# Side-chain changes in an antibody Fv directed at the CREB-binding protein bromodomain

The surface covered by the antibody Fv lay across helices and adjoining loops of the human CREB-binding protein bromodomain. It combined exposed aromatic and aliphatic side chains with acidic, basic and amide groups.

Target sequence: FKPEELRQALMPTLEALYRQDPESLPFRQPVDPQLLGIPDYFDIVKNPMDLSTIKRKLDTGQYQEPWQYVDDVWLMFNNAWLYNRKTSRVYKFCSKLAEVFEQEIDPV

Starting Fv: VH: QVQLVQSGAEVKKPGASVKVSCKAFGYTLTHSENHWVRQAPGQGLEWVGWISLYYGETRYAQKFQGRVTMTRDTSISTAYMELSRLRSDDTAVYYCARQVFIGPPKLKIYWGQGTMVTVSS VL: DIQMTQSPSSVSASVGDRVTIACQASQSVRFMLNWYQQRPGKAPQLLIYKADELESGVPSRFSGSGSGTDFTLTINSLQPEDFATYYCQQTVRSPYTFGGGTKLEIK

In silico complex, binder last:
Amino acid sequence: FKPEELRQALMPTLEALYRQDPESLPFRQPVDPQLLGIPDYFDIVKNPMDLSTIKRKLDTGQYQEPWQYVDDVWLMFNNAWLYNRKTSRVYKFCSKLAEVFEQEIDPV
Amino acid sequence: QVQLVQSGAEVKKPGASVKVSCKAFGYTLTHSENHWVRQAPGQGLEWVGWISLYYGETRYAQKFQGRVTMTRDTSISTAYMELSRLRSDDTAVYYCARQVFIGPPKLKIYWGQGTMVTVSS
Amino acid sequence: DIQMTQSPSSVSASVGDRVTIACQASQSVRFMLNWYQQRPGKAPQLLIYKADELESGVPSRFSGSGSGTDFTLTINSLQPEDFATYYCQQTVRSPYTFGGGTKLEIK
Repeated sequence: FKPEELRQALMPTLEALYRQDPESLPFRQPVDPQLLGIPDYFDIVKNPMDLSTIKRKLDTGQYQEPWQYVDDVWLMFNNAWLYNRKTSRVYKFCSKLAEVFEQEIDPV
Repeated sequence: QVQLVQSGAEVKKPGASVKVSCKAFGYTLTHSENHWVRQAPGQGLEWVGWISLYYGETRYAQKFQGRVTMTRDTSISTAYMELSRLRSDDTAVYYCARQVFIGPPKLKIYWGQGTMVTVSS
Repeated sequence: DIQMTQSPSSVSASVGDRVTIACQASQSVRFMLNWYQQRPGKAPQLLIYKADELESGVPSRFSGSGSGTDFTLTINSLQPEDFATYYCQQTVRSPYTFGGGTKLEIK
């Protein structure tokens, strides 16, 4: 796959996630444990991922195959499901984003 | 189905080093963590450390800091643990364990069969 | 380091019994606690993560509860294959320490 072909095919699916308000807001930037007062975050989540990092990787051709992009999106979701309780806002927002993503990625 | 296969048993003298391998079959390593856990005969489980297979970042329990090195070779889906300056109380079964997510939102941990390391004079 | 204390160290029970195993942390681990089963001569296997979430394929007779420092593994209607040693592990802070284990034996 060529990087621009991947970007053209996959970017709409990422934009669909960005459009979710308020659900995408906790995911638009890397988690900053110091800023958020959660010092255990990197001991629990060892491979951080967020929408801005995924966007940058897609924009700079760091994905060679579509499944690599899908893996990063699921990594972002699985990190949030791991770190947060089922009852938390961030967990529920993550679940909403996952529903949106499944609908958007199927045609691609 | 992921399967982890570890290298064979080792017998070592005090002061030597040992390097244990853990190869994955049926899964790509990209976003998994490889943990090493040991168990002395008749004893409980002890966490040794982990390595990020994607980034190569490591974290070791303080008691092993300076004696343990964890590496990986992603081209052959293999993680390694090397323990140096071996002592008799390092005699244990050494397990690798890989933490992955399967389907939403499910955590899975796959274990190797264990590698017996015996340290005796 | 966070110390994990399990009780009892062993328990004898019959098939069909309800068994409860306790795990206590020396400081809060929030809900980041795993339970493992280890059969003799085998590697450990994950049963429960995040205190109460079953791993895929684990029978529903296993359940976990607790948060903070006090946690419980419960096995409802004990089956012959459940006779093993059980370990808790905190996953909130490195080193990710295990409890000392609870050996479940057939009566």

All structures and outcomes were computed, and no affinity measurement supports them. Residues are numbered sequentially along each chain, not by an antibody scheme. Binder residues carry the prefix VH or VL, and unprefixed residues belong to the target. Each design was compared with the parent sequence, the best found up to that point.

## 1. VL Lys50Phe

VL Lys50Phe was flagged for a large predicted loss of affinity. The CDR-L2 lysine had rested against Leu82 and hydrogen-bonded to the backbone of Trp81, Leu82 and Asn84, at the end of a helix. Phenylalanine cannot donate such bonds, a plausible cause, although the variant could not be placed reliably on the target. The change was dropped.

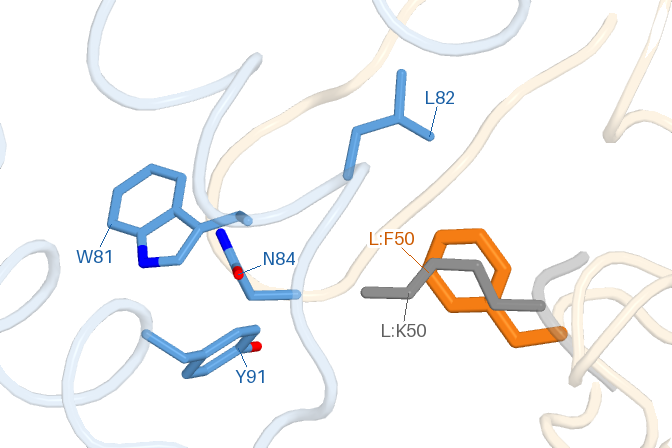
VL Lys50Phe near Trp81, Leu82 and Asn84, with the old side chain gray, the new one orange and target residues blue. In every panel, a dashed line is a polar contact in that particular model; the discussion ignores those that don't recur across predictions.

## 2. VH Glu33Asp

VH Glu33Asp left predicted binding level with the parent sequence, which was retained. The shorter CDR-H1 acid preserved the packing and salt bridge with Lys46, apparently still reaching that charge. Hydrogen bonds appeared elsewhere, while VH Phe101 lost contact with Leu82.

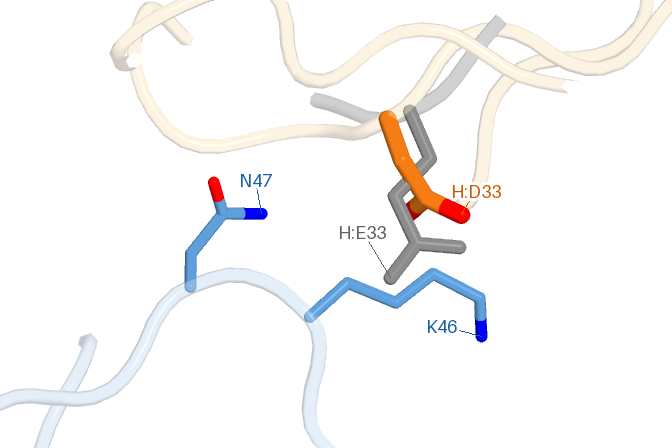
VH Glu33Asp beside Lys46 and Asn47.

## 3. VL Met32Ile

VL Met32Ile was predicted to lower affinity and was discarded. Both side chains met Ile44 from CDR-L1, but Leu82 lost its contact with VH Phe101 and its backbone bond to VL Lys50. The branched isoleucine may have disturbed neighbours that flexible methionine accommodated.

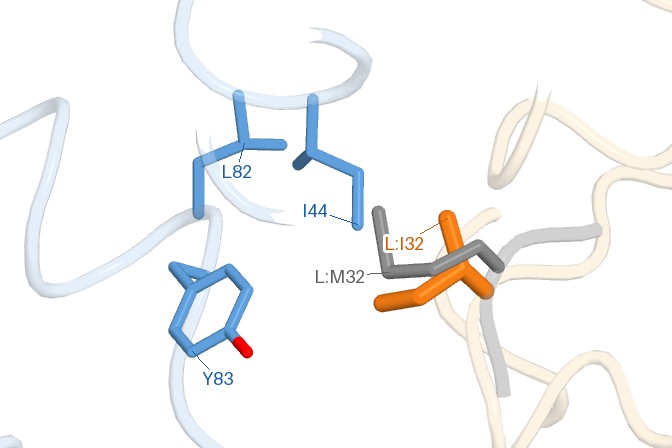
VL Met32Ile with Ile44, Leu82 and Tyr83.

## 4. VH Pro104Arg

For VH Pro104Arg, the prediction was a gain in affinity. Arginine maintained the CDR-H3 proline's packing against Trp74 and Trp81 and added a salt bridge to Glu102. A long aliphatic stem ending in a positive charge seemed to suit aromatic rings bordered by an acid. This design became the parent sequence.

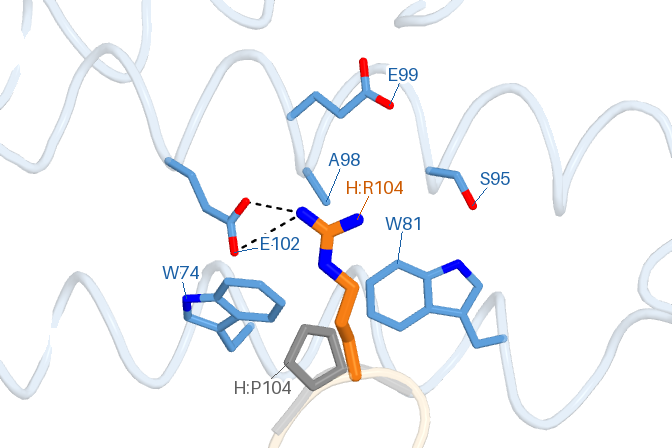
VH Pro104Arg with Trp74, Trp81 and Glu102.

## 5. VH His31Leu + VH Tyr55His + VH Pro105Met

VH His31Leu + VH Tyr55His + VH Pro105Met raised modelled binding slightly, and all were carried forward. VH Leu31 stayed against Asp71 and Leu75 but gave up the hydrogen bond to Asp72. In CDR-H2, VH His55 added hydrogen bonds to Asn47 and the Lys46 backbone. VH Met105 kept the Trp81 contact, reached Tyr91 and bonded to Asn78 through its backbone. This comparison could not apportion the gain.

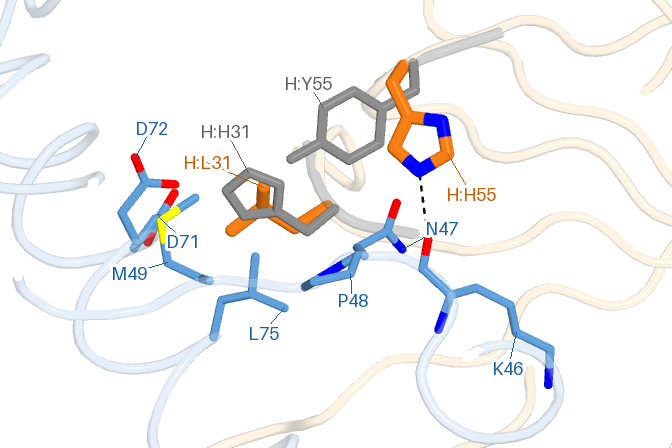
VH His31Leu + VH Tyr55His with Lys46, Asn47, Asp71, Asp72 and Leu75.

## 6. VH Leu31His + VH His55Tyr + VH Arg104Pro

VH Leu31His + VH His55Tyr + VH Arg104Pro was computed to preserve affinity, and the parent sequence stood. The Asp72 bond returned, VH Tyr55 bonded to the Pro48 backbone in place of Lys46 and Asn47, and the Glu102 bridge disappeared. Only VH Met105 separated this design from the start, suggesting that it was useful by itself.

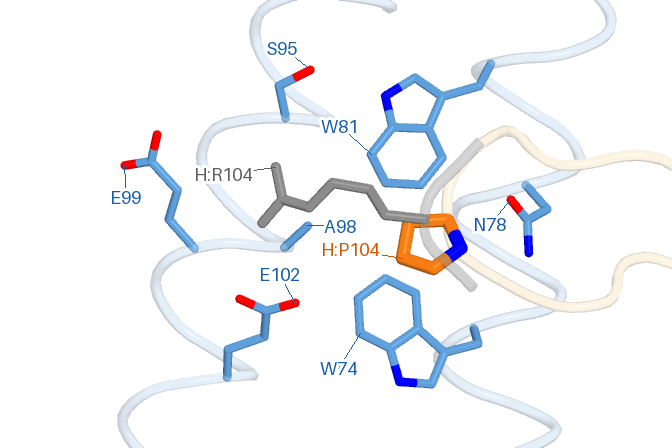
VH Arg104Pro with Trp74, Trp81 and Glu102.

## 7. VH Leu107Arg

VH Leu107Arg was flagged for an expected loss of affinity and set aside. The CDR-H3 leucine had made no persistent contact, whereas arginine reached Leu82. Despite other new contacts, VH Ser52 lost its hydrogen bond to Asn47, and VH Tyr54 those to Lys57 and Asp72. Accommodating the arginine may have displaced CDR-H2.

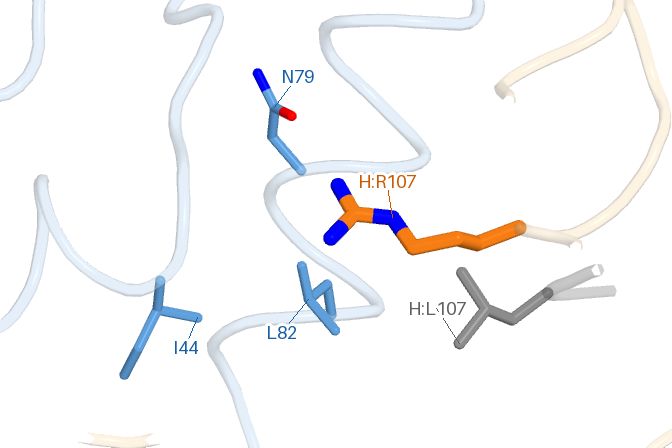
VH Leu107Arg near Ile44, Asn79 and Leu82.

## 8. VH Trp50Tyr

With VH Trp50Tyr, predicted binding was essentially flat, and tryptophan was kept. Either CDR-H2 ring lay against Lys46, so a smaller aromatic face appeared sufficient. Elsewhere, new contacts with Trp67, Asp71 and Leu82 accompanied a lost one with Tyr91.

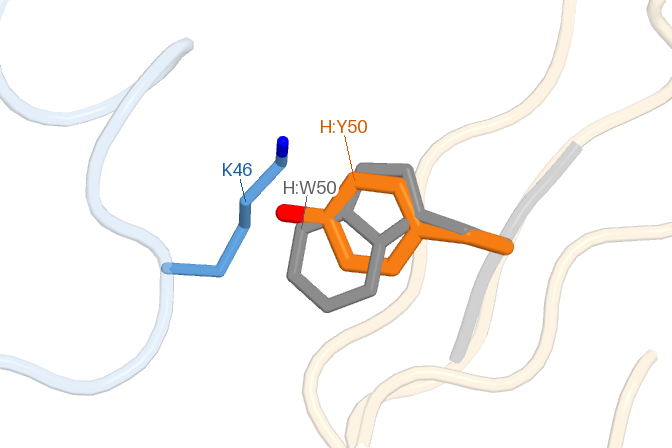
VH Trp50Tyr beside Lys46.

## 9. VH Tyr27Lys + VL Asp52Gln

VH Tyr27Lys + VL Asp52Gln was modelled as affinity-lowering and was not adopted. Neither position engaged the target consistently before or after, so direct contacts did not explain the result. Both changes made the Fv more positive, and other contacts shifted: VL Arg30 approached the like-charged Arg85, and CDR-H2 lost bonds to Asn47 and Lys57.

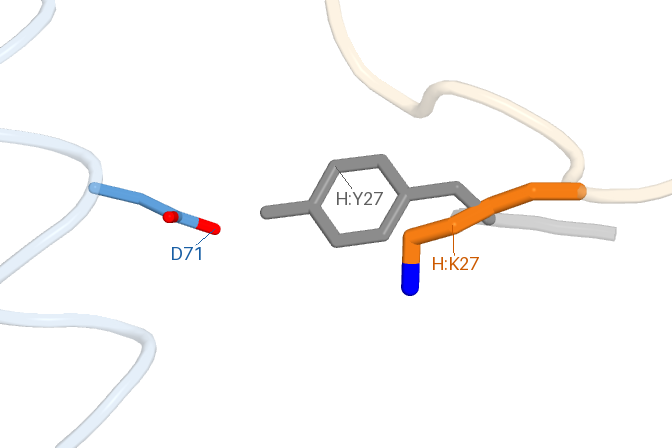
VH Tyr27Lys near Asp71.

## 10. VH Ser52Asn + VL Glu53Asp

VH Ser52Asn + VL Glu53Asp brought a slight predicted gain, and both entered the parent sequence. Asparagine kept serine's hydrogen bond to Asn47 and also reached the Lys46 backbone, while the shortened CDR-L2 acid still paired with Lys86. The amide may have offset contacts lost by VH Leu31 and VH Tyr54, but neither change was tested alone.

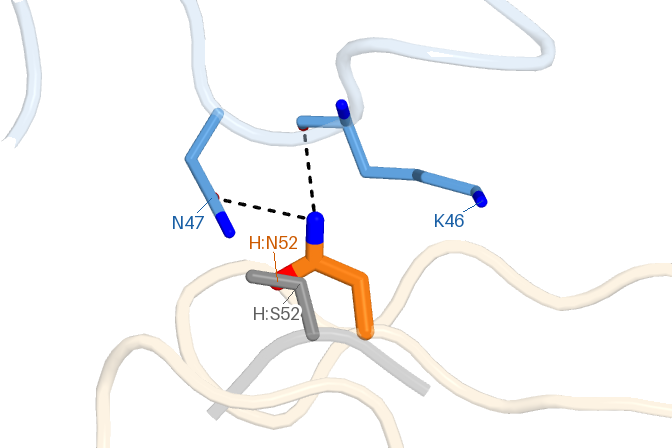
VH Ser52Asn beside Lys46 and Asn47.

## 11. VH Arg104Pro + VH Met105Gly

VH Arg104Pro + VH Met105Gly increased computed binding, and the pair was carried forward. The arginine had by then lost its Glu102 bridge, and proline covered the same Trp74 and Trp81 surface. Glycine surrendered methionine's packing with Trp81 and Tyr91 but retained the backbone bond to Asn78. No new contact explained the gain; proline followed by glycine may have favored a suitable turn in CDR-H3.

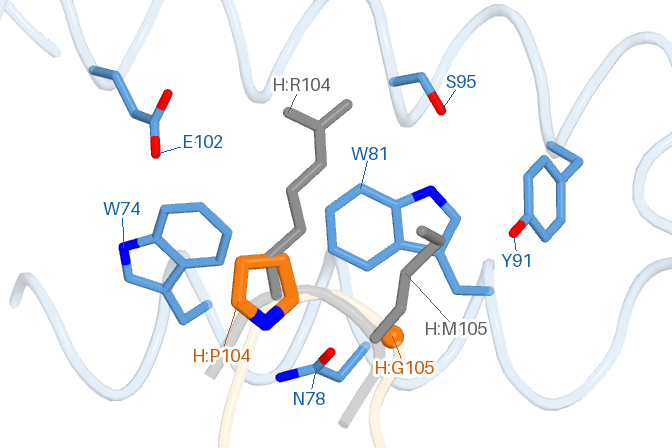
VH Arg104Pro + VH Met105Gly with Trp74, Asn78, Trp81 and Tyr91.

## 12. VL Ser94Lys

VL Ser94Lys was predicted to weaken binding and was rejected. Like serine, the CDR-L3 lysine only grazed Asp43, forming no salt bridge. The contacts, which included gains elsewhere, offered no clear reason for the decline.

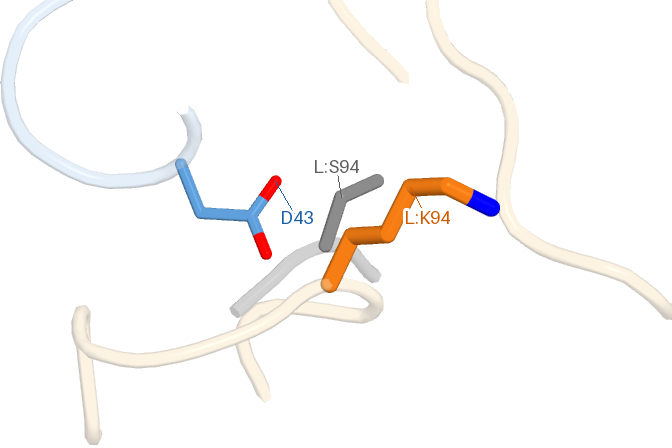
VL Ser94Lys near Asp43.

## 13. VH Asn52Asp + VL Phe31Asn

VH Asn52Asp + VL Phe31Asn was flagged for a large computed loss, and neither was kept. Aspartate still bonded to Asn47 but, lacking an amide donor, lost the Lys46 backbone. In CDR-L1, phenylalanine had lain against Asn84 and Arg85, whereas asparagine scarcely reached Arg85. Either loss could have mattered, and contacts gained elsewhere did not compensate.

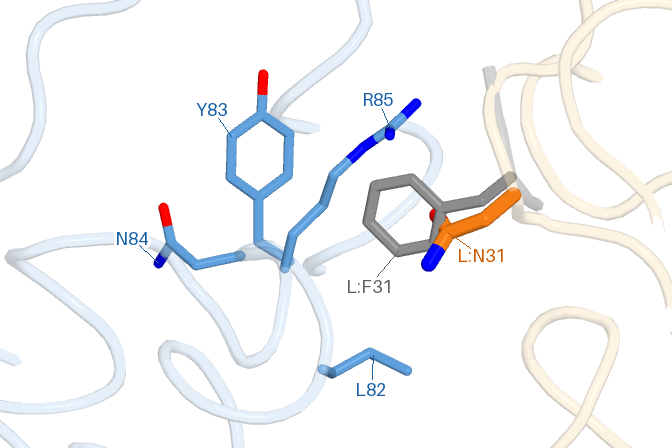
VL Phe31Asn with Tyr83, Asn84 and Arg85.

## 14. VL Val29Ile

VL Val29Ile left expected binding about the same, so valine remained. Neither residue made lasting contact with the target, and this CDR-L1 position apparently tolerated the extra bulk. VH Leu31 gained contact with Leu75, while VL Arg30 lost its bond to the Tyr83 backbone.

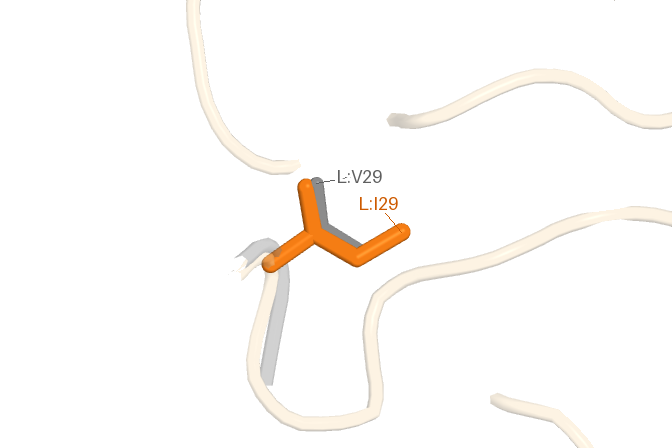
VL Val29Ile, with no target residue near enough to be drawn.

## 15. VL Arg30Ile

VL Arg30Ile was modelled as affinity-preserving and was not taken forward. The arginine had formed a salt bridge with Asp40, leaned on Tyr83 and bonded to its backbone; isoleucine merely brushed Ile44. The bridge from VH Arg59 to Asp43 also vanished. These charge pairs may have contributed little beyond the cost of removing their water.

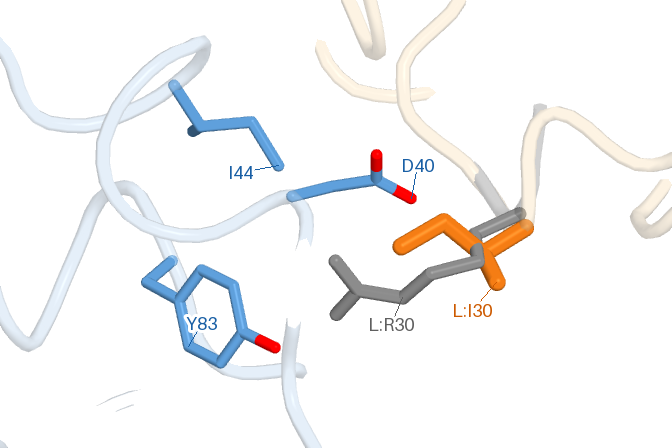
VL Arg30Ile with Asp40, Ile44 and Tyr83.

## 16. VL Lys50Phe

VL Lys50Phe, applied to the newer parent sequence, again gave a large predicted loss and was discarded. The ring touched Leu82 and the residue's backbone bonded to Arg85, but the lysine's bonds to the Trp81, Leu82 and Asn84 backbone were gone. VH contacts with Lys46, Trp74 and Asn78 were also lost. Hydrophobic packing appeared unable to replace a charged donor at this helix end.

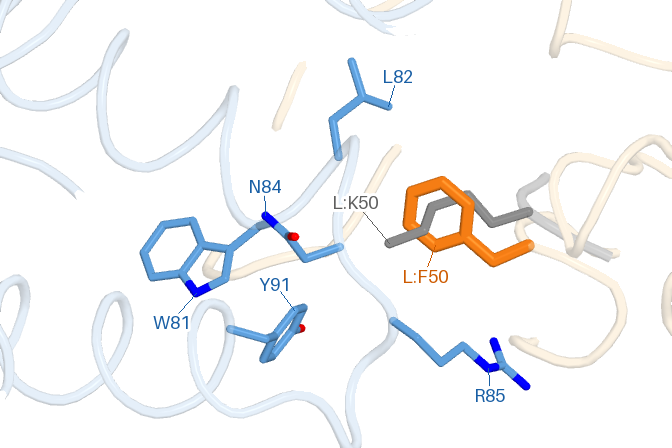
VL Lys50Phe with Trp81, Leu82, Asn84 and Arg85.

## 17. VH Leu31Phe

VH Leu31Phe moved predicted binding slightly upward and joined the parent sequence. Leucine had come to make only glancing contact with Asn47, Asp71 and Leu75. The larger ring settled against all of them, probably filling the space better, and neighbouring VH Thr30 gained a hydrogen bond to Asp71.

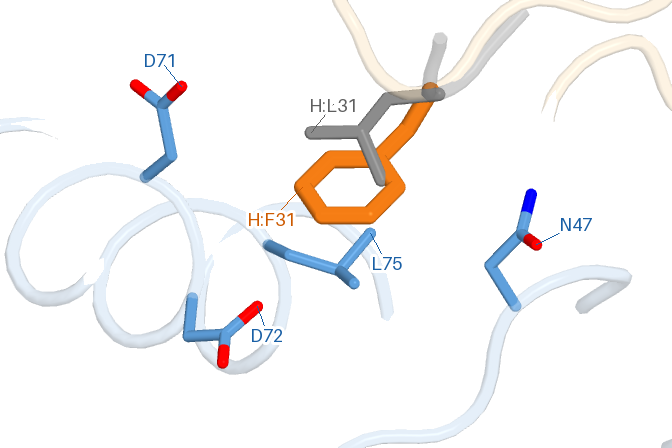
VH Leu31Phe with Asn47, Asp71 and Leu75.

## 18. VH Phe31His + VH Pro104Arg + VL Val92Ser

VH Phe31His + VH Pro104Arg + VL Val92Ser was computed to preserve affinity, leaving the parent sequence in place. Histidine traded Asp71 packing for a backbone bond to Asn47, and arginine restored the Glu102 bridge. In CDR-L3, serine largely withdrew from Asp40, while VL Arg93 moved against Asp40 and Asp43. VH Arg59 lost its bridge to Asp43. Gains and losses may have cancelled.

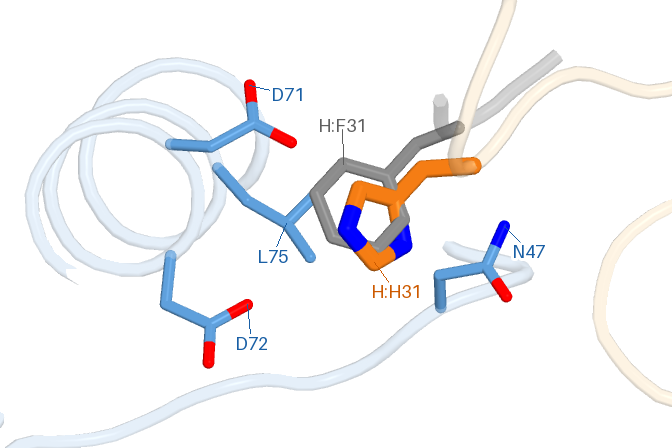
VH Phe31His with Asn47, Asp71 and Leu75.

## 19. VH Glu33Asp + VH Asn52Ser

VH Glu33Asp + VH Asn52Ser was flagged for a large predicted loss and rejected. Aspartate still touched Lys46 but exchanged the salt bridge for a hydrogen bond to Asn47, and serine lost the bond to the Lys46 backbone. Contacts from VH Thr30 and VH Phe31 were lost too. The same aspartate and serine had been tolerated in design 2 with the bridge intact, so the penalty probably depended on the surrounding sequence.

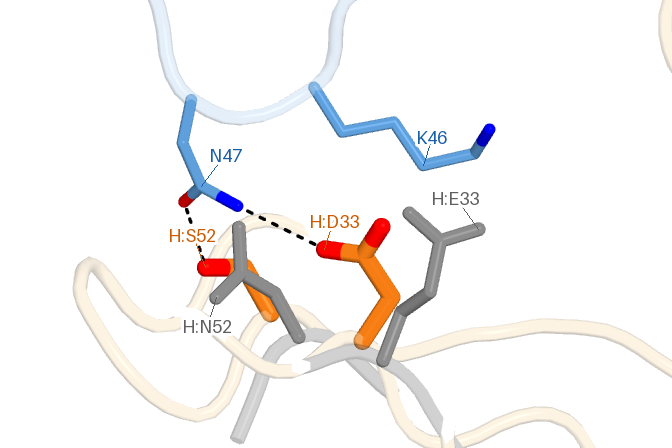
VH Glu33Asp + VH Asn52Ser beside Lys46 and Asn47.

## The resulting Fv and the preferences of the target

Design 17 was the best overall. It carried VH His31Phe + VH Ser52Asn + VH Tyr55His + VH Pro105Gly + VL Glu53Asp and was predicted to bind far better than the start, through a confidently modelled interface.

Final Fv: VH: QVQLVQSGAEVKKPGASVKVSCKAFGYTLTFSENHWVRQAPGQGLEWVGWINLYHGETRYAQKFQGRVTMTRDTSISTAYMELSRLRSDDTAVYYCARQVFIGPGKLKIYWGQGTMVTVSS VL: DIQMTQSPSSVSASVGDRVTIACQASQSVRFMLNWYQQRPGKAPQLLIYKADDLESGVPSRFSGSGSGTDFTLTINSLQPEDFATYYCQQTVRSPYTFGGGTKLEIK

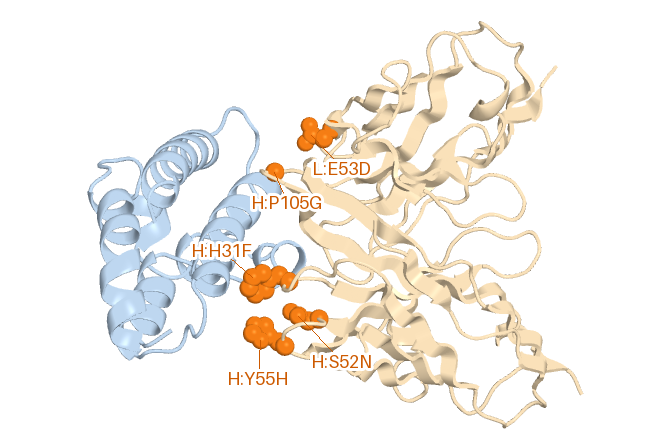
The final complex, with the target pale blue, the binder pale orange and side chains that differ from the start as orange spheres.

The predictions favored polar anchors at two sites. VL Lys50 supplied a charged donor to the backbone of Trp81, Leu82 and Asn84. Around Lys46 and Asn47, the preferred arrangement was a long acid at VH 33, an amide at VH 52 and an aromatic ring at VH 50, where tryptophan and tyrosine both served.

Around these anchors, they favored phenylalanine at VH 31 against Leu75, methionine over isoleucine at VL 32 against Ile44, and proline and glycine at VH 104 and 105 across Trp74, Asn78 and Trp81. A ring at VL 31 against Asn84 and Arg85 also seemed worth keeping, although it was never tested alone. Salt bridges to Asp40, Asp43 and Glu102 appeared dispensable in the later designs.

The predictions argued most strongly against phenylalanine at VL 50 and against paired changes that loosened the hold on Lys46. They also disfavored each design that added positive charge at positions with little target contact, namely VH 107, VL 94, and VH 27 together with VL 52.